# Substitutions in a nanobody against a DUF6036 domain protein

The target is a DUF6036 domain-containing protein from an Aerophobetes bacterium.

Target sequence: MNLDMKSVKRELLNLKRIGNRWERRLFFAAIISEFLQKKHQMDLVVVGGNAVEFYTLGSYSTEDIDIVVTNFGIVENLLQYLDFEKIDRIWYREDIDISIDPVGSELAGDPKRVSRVSIKDKTVQVIGLEDIIVDRLNALIHWKSEQDGLWAQEIVAIHQEDIDWKYLEQRCKKKQVTSALEEIKEKIKPEDERI

Starting nanobody, numbered sequentially along the chain: QVQLQESGGGLVQAGGSLRLSCAASGSIFSELIAGWYRQAPGKQRELVAHSTSEIIMAYADSVKGRFTISRDNAKNTVYLQMNSLKPEDTAVYYCNAWFRDADGGISKYWGQGTQVTVSS

The predicted pose of the binder on its target:
Amino acid sequence: MNLDMKSVKRELLNLKRIGNRWERRLFFAAIISEFLQKKHQMDLVVVGGNAVEFYTLGSYSTEDIDIVVTNFGIVENLLQYLDFEKIDRIWYREDIDISIDPVGSELAGDPKRVSRVSIKDKTVQVIGLEDIIVDRLNALIHWKSEQDGLWAQEIVAIHQEDIDWKYLEQRCKKKQVTSALEEIKEKIKPEDERI
Amino acid sequence: QVQLQESGGGLVQAGGSLRLSCAASGSIFSELIAGWYRQAPGKQRELVAHSTSEIIMAYADSVKGRFTISRDNAKNTVYLQMNSLKPEDTAVYYCNAWFRDADGGISKYWGQGTQVTVSS
């Protein structure tokens, strides 16, 4: 038995101390991220809806933790050890109500732009601000997800002072979602300067 | 509405420490999300740290490991503990607070800033 995996199992007992579900999911991702870094020198990046939850200050609600890791097998071996059940591609453990989905091996974004988030005594990486905006706009335009367009607008409204607009505009052009970004910019323009 | 009052800035030698405070008053709504930004002369304002909740914090890479954001919800106060200060930390530091109202709107508030000067 791997002693480090035993330590992770003990850390899961601390999840119940976190009453807020989105904080609990992020803390779980941080526990896993620490193991992957220490044991396997492998980065974990939280993407998708859980990243939206972070950037919208917990107002978005999701069921799954979507992660990007370079080696799915290592993560899946840990989840098996932690008594998770695999249903299709999603790993679930009912008693702690955690669903986790290794969705890709390459970040759809710039790894140098990830947000490094501290939660309790742990750290986890979250897809960068501009890249999650692009991700949501991509869902709006190419998958017709109107709700994800509204979440992209929300993220921009909250974080507009932190956006690298040159980078965001370049990414939007490459993903063919520039028109959606321009609509958001028109909505937040002059009224954001009035109090 | 919410009003923010910053304190704790000043002059300090490199390697020293300062603790900034930001007291929020006015609004009864308790879910304020707070952060610290800074602006050095000739540069754009940048995020230093923010506290999404009592347990979730994010930091700029340039301050990680040296700065710690914390909050005391009973006092409606957010703190920035700045250790191992460097001359490049010299800036006006701004407290920022956000909340989401019942209709889903975002309200943002800024303090007036406090000067931090780190001498070599």

All structures and outcomes here are computed, not measured by experiment.

## Candidate 1: I33K + I56F

The starting nanobody is the first baseline. Its I33, in CDR1, rests against target L57, while I56, in CDR2, nestles among target W22, E23, L26, F54 and I119.

With I33K + I56F, the binder is predicted to bind far worse. No reliable bound structure emerges. Phenylalanine may crowd this largely hydrophobic pocket, but the two substitutions cannot be judged separately.

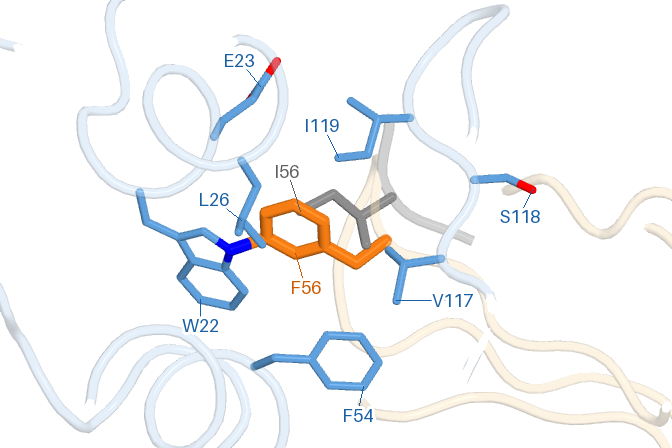
I56F beside target W22, L26, F54 and I119, with the old side chain gray, the new one orange and target residues blue. The close-ups each come from a single predicted structure, whose polar contacts are dashed; the text follows the consensus of the predictions, so the two can differ.

## Candidate 2: Y59Q + W98F

Binder Y59, in CDR2, only grazes target R116 and S118. W98, in CDR3, lies against target L57 and I158.

Predicted binding with Y59Q + W98F worsens sharply, and the binder's placement becomes uncertain. One substitution removes an aromatic ring and the other removes a ring hydrogen-bond donor; either could matter.

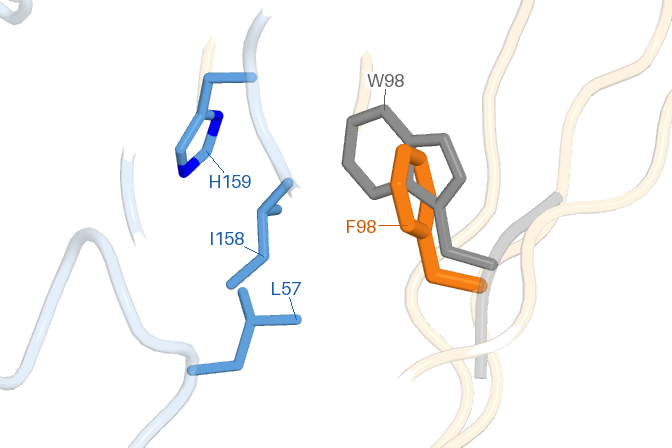
W98F near target L57, I158 and H159.

## Candidate 3: I56R

This substitution concerns only the CDR2 isoleucine enclosed by target W22, E23, L26, F54 and I119.

The computed verdict on I56R is a large loss, with no dependable binding geometry. Arginine is long and charged, probably a poor fit for a pocket lined mostly with nonpolar groups, despite the nearby glutamate.

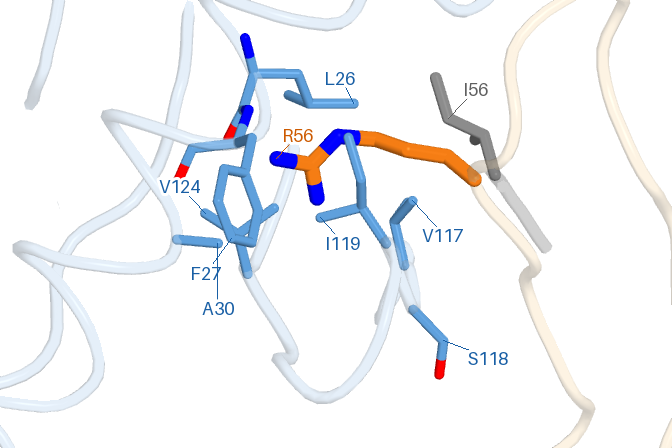
I56R laid onto the baseline's pose, near target L26, F27, I119 and V124.

## Candidate 4: I55D

Binder I55, in CDR2, contacts target I18, E23, I119 and K120, and its backbone hydrogen-bonds to that of K120.

After I55D, the binder is expected to hold the target far more loosely than the baseline does. No convincing complex forms in the prediction. Aspartate likely gives up hydrophobic packing and brings a negative charge close to target E23.

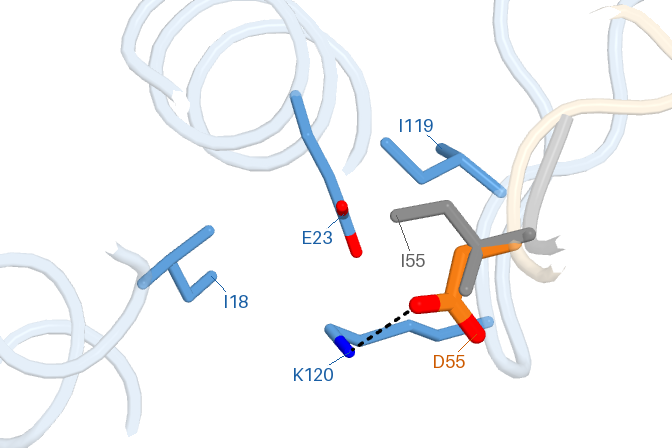
I55D among target I18, E23, I119 and K120.

## Candidate 5: I33T + Y59D

Binder I33 touches target L57, and Y59 brushes target R116 and S118.

As to I33T + Y59D, modelled binding suffers greatly, leaving no trustworthy pose. Like candidate 2, this one replaces Y59 with a nonaromatic polar residue. The ring may matter more than its sparse contacts suggest, though neither candidate isolates it.

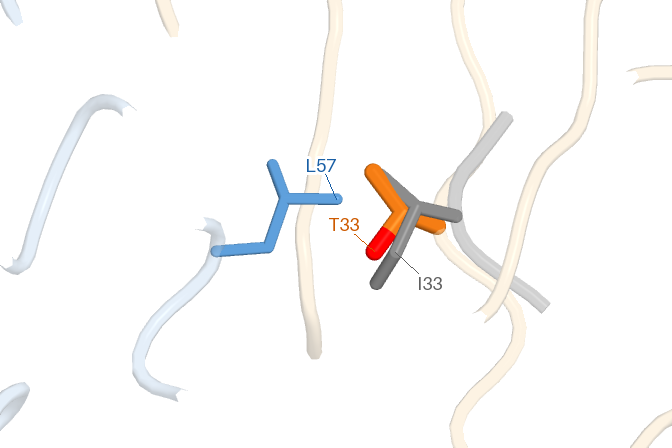
I33T next to target L57.

## Candidate 6: S53T + M57K

In CDR2, S53 hydrogen-bonds to target E23, and M57 pairs backbone to backbone with target S118.

With S53T + M57K, the binder is predicted to bind about as well as before, so the baseline stays. T53 keeps the hydrogen bond and adds packing against target W22 and E23, while K57 keeps the backbone bond. The tolerance probably arises because threonine retains a hydroxyl and the main chain does the work at position 57.

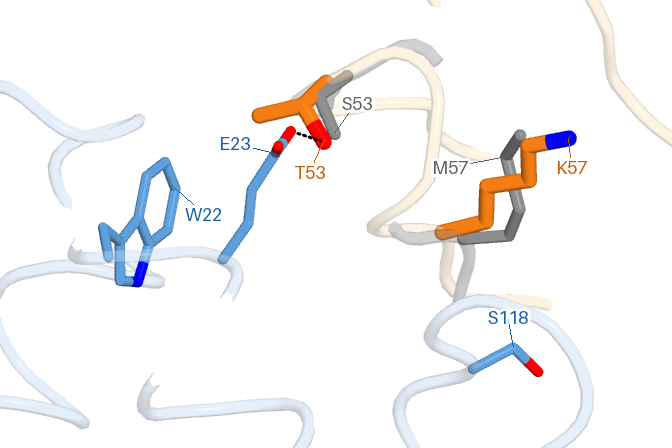
S53T and M57K with target W22, E23 and S118.

## Candidate 7: A58V

Binder A58, in CDR2, makes only glancing contact with target F54 and R116.

Predicted binding with A58V improves, and this becomes the baseline. Valine settles against target F54 and V117. Its extra methyl groups likely fill hydrophobic space that alanine leaves open.

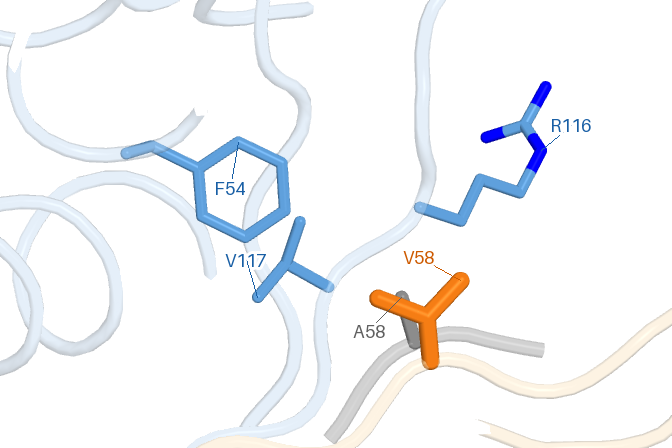
A58V beside target F54, R116 and V117.

## Candidate 8: I33L

The baseline's I33 leans on target L57.

The computed call for I33L is essentially no change, and it is not adopted. Leucine touches the same target residue, suggesting that this contact is indifferent to how the side chain branches.

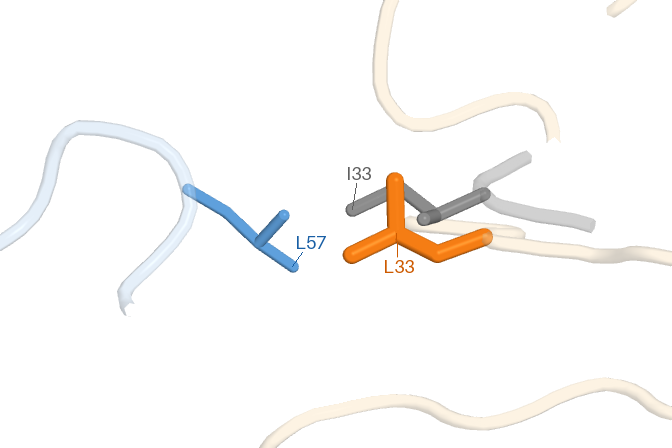
I33L next to target L57.

## Candidate 9: T52Y + I106R

Binder T52, in CDR2, contacts target L57, and I106, in CDR3, contacts target I158.

After T52Y + I106R, the binder is expected to grip more tightly than the baseline, and both substitutions carry forward. Y52 spans target F54, L57 and H159. R106 trades the I158 contact for a salt bridge to target E154 and packing against A157. Broader aromatic contact and charge pairing are both plausible contributors.

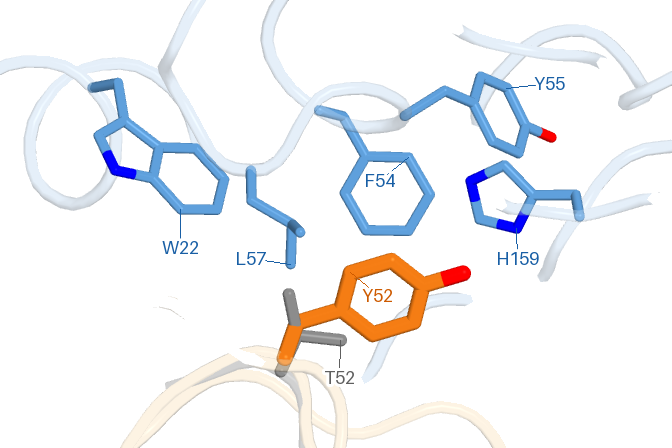
T52Y with target F54, L57 and H159.

## Candidate 10: Y52L + I56F

Binder Y52 now covers target F54, L57 and H159, while I56 still occupies the pocket around target W22, L26 and I119.

For Y52L + I56F, predicted binding suffers badly, and no credible pose remains. Both candidates containing F56 fare poorly, consistent with a pocket too tight for the ring. Losing the tyrosine could also contribute.

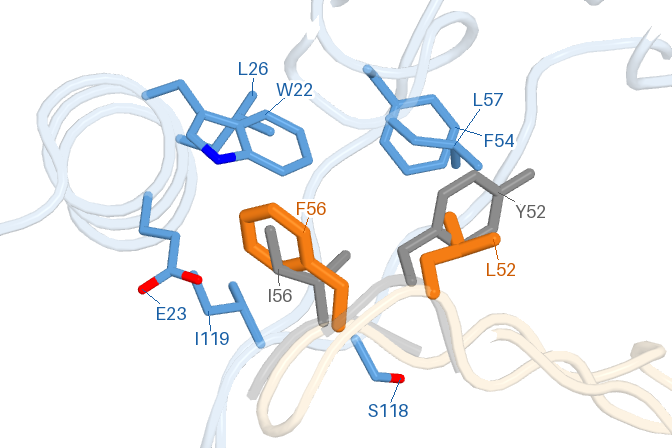
Y52L and I56F near target W22, L26, F54, L57 and I119.

## Candidate 11: I33K + Y59F

Binder I33 sits against target L57, and Y59 skims target R116 and S118.

With I33K + Y59F, the binder ends up with about the same predicted affinity, and the baseline is unchanged. K33 hydrogen-bonds to target H159 and the backbone of I158, while F59 just reaches target S118. Elsewhere, binder W98 gains contact with target A157 and a hydrogen bond to the I158 backbone, and binder K108 touches target E193.

The new polar contacts may offset the lost packing. Lysine's acceptability here casts more suspicion on I56F in candidate 1, although the baselines differ.

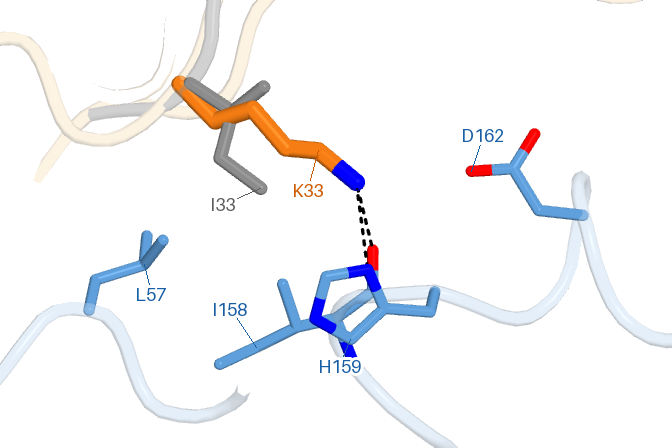
I33K near target L57, I158, H159 and D162.

## Candidate 12: R100Q + R106L

Both CDR3 arginines form salt bridges with target E154. R100 also hydrogen-bonds to target S59, and R106 touches target A157.

Modelled binding with R100Q + R106L holds, and the baseline keeps its arginines. Neither replacement makes a lasting target contact. These salt bridges may be worth little because water competes for the charges, which hints that Y52 supplies much of the gain in candidate 9.

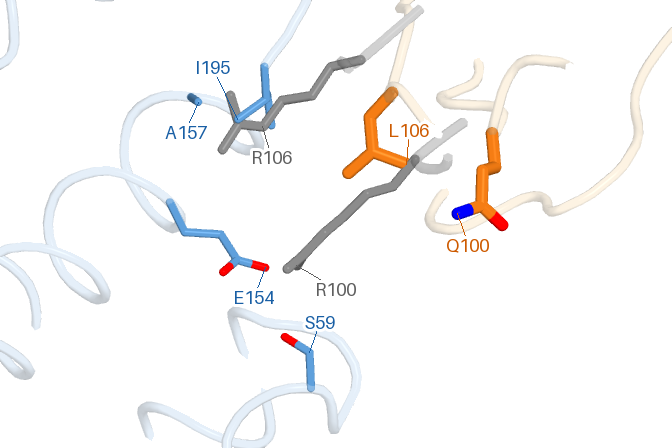
R100Q and R106L near target S59, E154 and A157.

## Candidate 13: I56D

Binder I56 remains surrounded by target W22, E23, L26, F54 and I119.

The predicted result for I56D is a large loss, with no well-defined complex. Burying a carboxylate among nonpolar residues and beside target E23 is likely costly. Together with I56R, this suggests that the pocket rejects either charge.

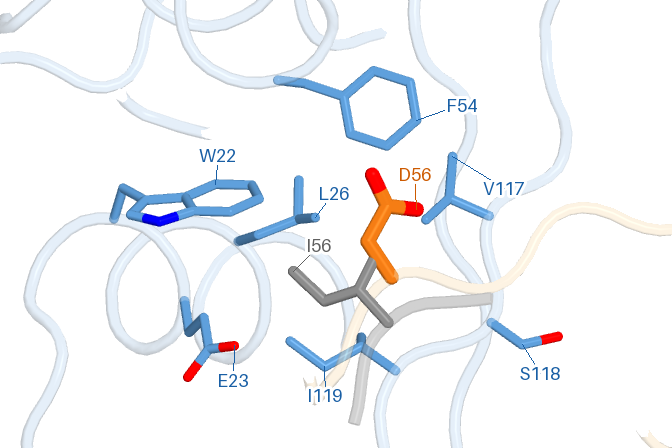
I56D laid onto the baseline's pose, among target W22, E23, L26, F54 and I119.

## Candidate 14: I33L + W98H

Binder I33 contacts target L57, and W98 in this baseline rests on target I158.

After I33L + W98H, the binder is predicted to hold on more tightly, making this the new baseline. L33 keeps the L57 contact. H98 still lies against target I158 and also hydrogen-bonds to its backbone, while binder R106 gains contact with I158.

Since I33L alone is neutral on an earlier baseline, histidine is the likelier contributor, though it is never tested alone. A compact ring that donates a hydrogen bond may suit this spot, and phenylalanine, tried in candidate 2, has no such donor.

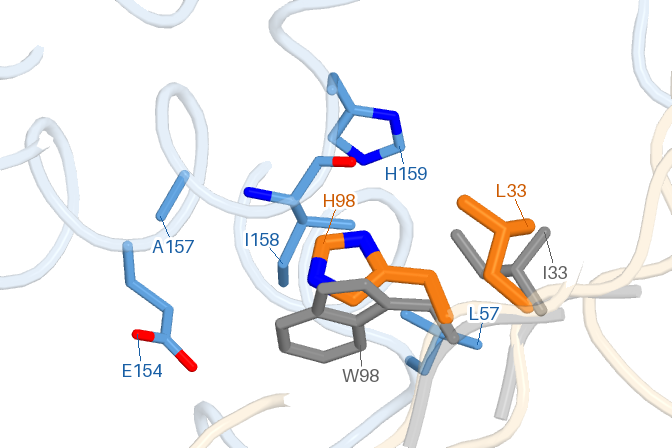
I33L and W98H with target L57, I158 and H159.

## Candidate 15: Y52W

Binder Y52 lies across target F54, L57 and H159.

In the case of Y52W, computed binding suffers, and tyrosine stays. W52 keeps those contacts and adds target Y55, and binder K108 gains a hydrogen bond to the target A157 backbone. However, binder L33 loses target L57, I56 loses target F54, and R100 loses its salt bridge to target E154. The larger ring seems to disturb its neighbors' fit.

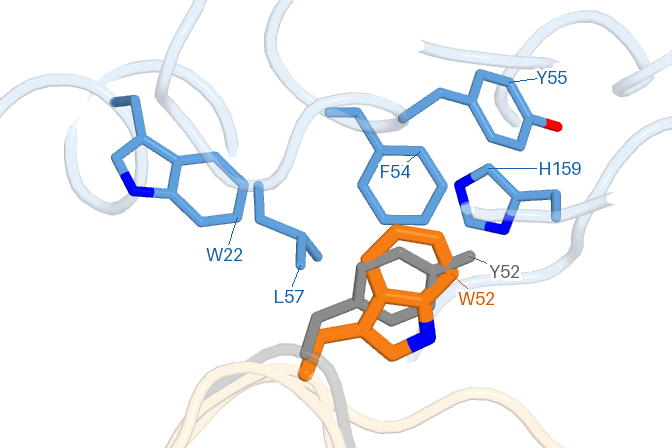
Y52W among target F54, Y55, L57 and H159.

## What the predictions favor

The best design is candidate 14, carrying I33L + T52Y + A58V + W98H + I106R. It is predicted to bind far better than the starting nanobody, with a confidently modelled interface.

Final sequence: QVQLQESGGGLVQAGGSLRLSCAASGSIFSELLAGWYRQAPGKQRELVAHSYSEIIMVYADSVKGRFTISRDNAKNTVYLQMNSLKPEDTAVYYCNAHFRDADGGRSKYWGQGTQVTVSS

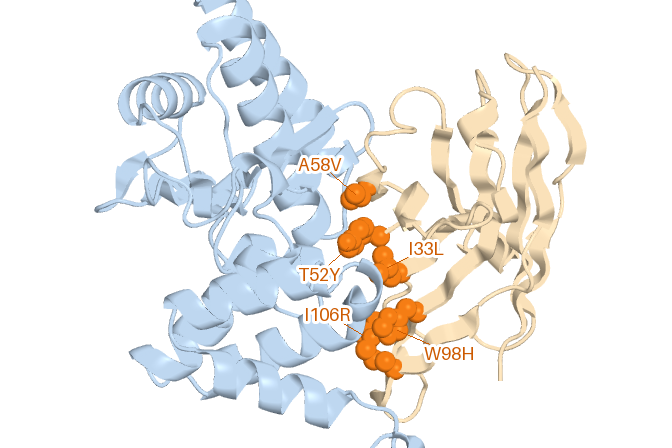
The final complex, with the target pale blue, the binder pale orange and side chains that differ from the start as orange spheres.

The predictions favor a snug hydrophobic CDR2. Binder I55 and I56 cover the target patch formed by I18, W22, L26, F54 and I119, with valine at 58 against target V117 and tyrosine at 52 across target F54, L57 and H159. Backbone hydrogen bonds from binder positions 55 and 57 to target K120 and S118 align the loop, and a hydroxyl at 53 meets target E23.

Near target I158, the favored pairing is histidine at binder position 98 with leucine at 33, although 33 also accommodates isoleucine or lysine. Binder Y37 and H50 hydrogen-bond to target D162, and K108 pairs with target E161, but none of these is varied. The arginines facing target E154 appear dispensable.

The predictions argue against charge at binder position 56, aspartate at 55 and tryptophan at 52. Less directly, because these are tested only in pairs, they discourage phenylalanine at 56 and the loss of an aromatic ring at 59.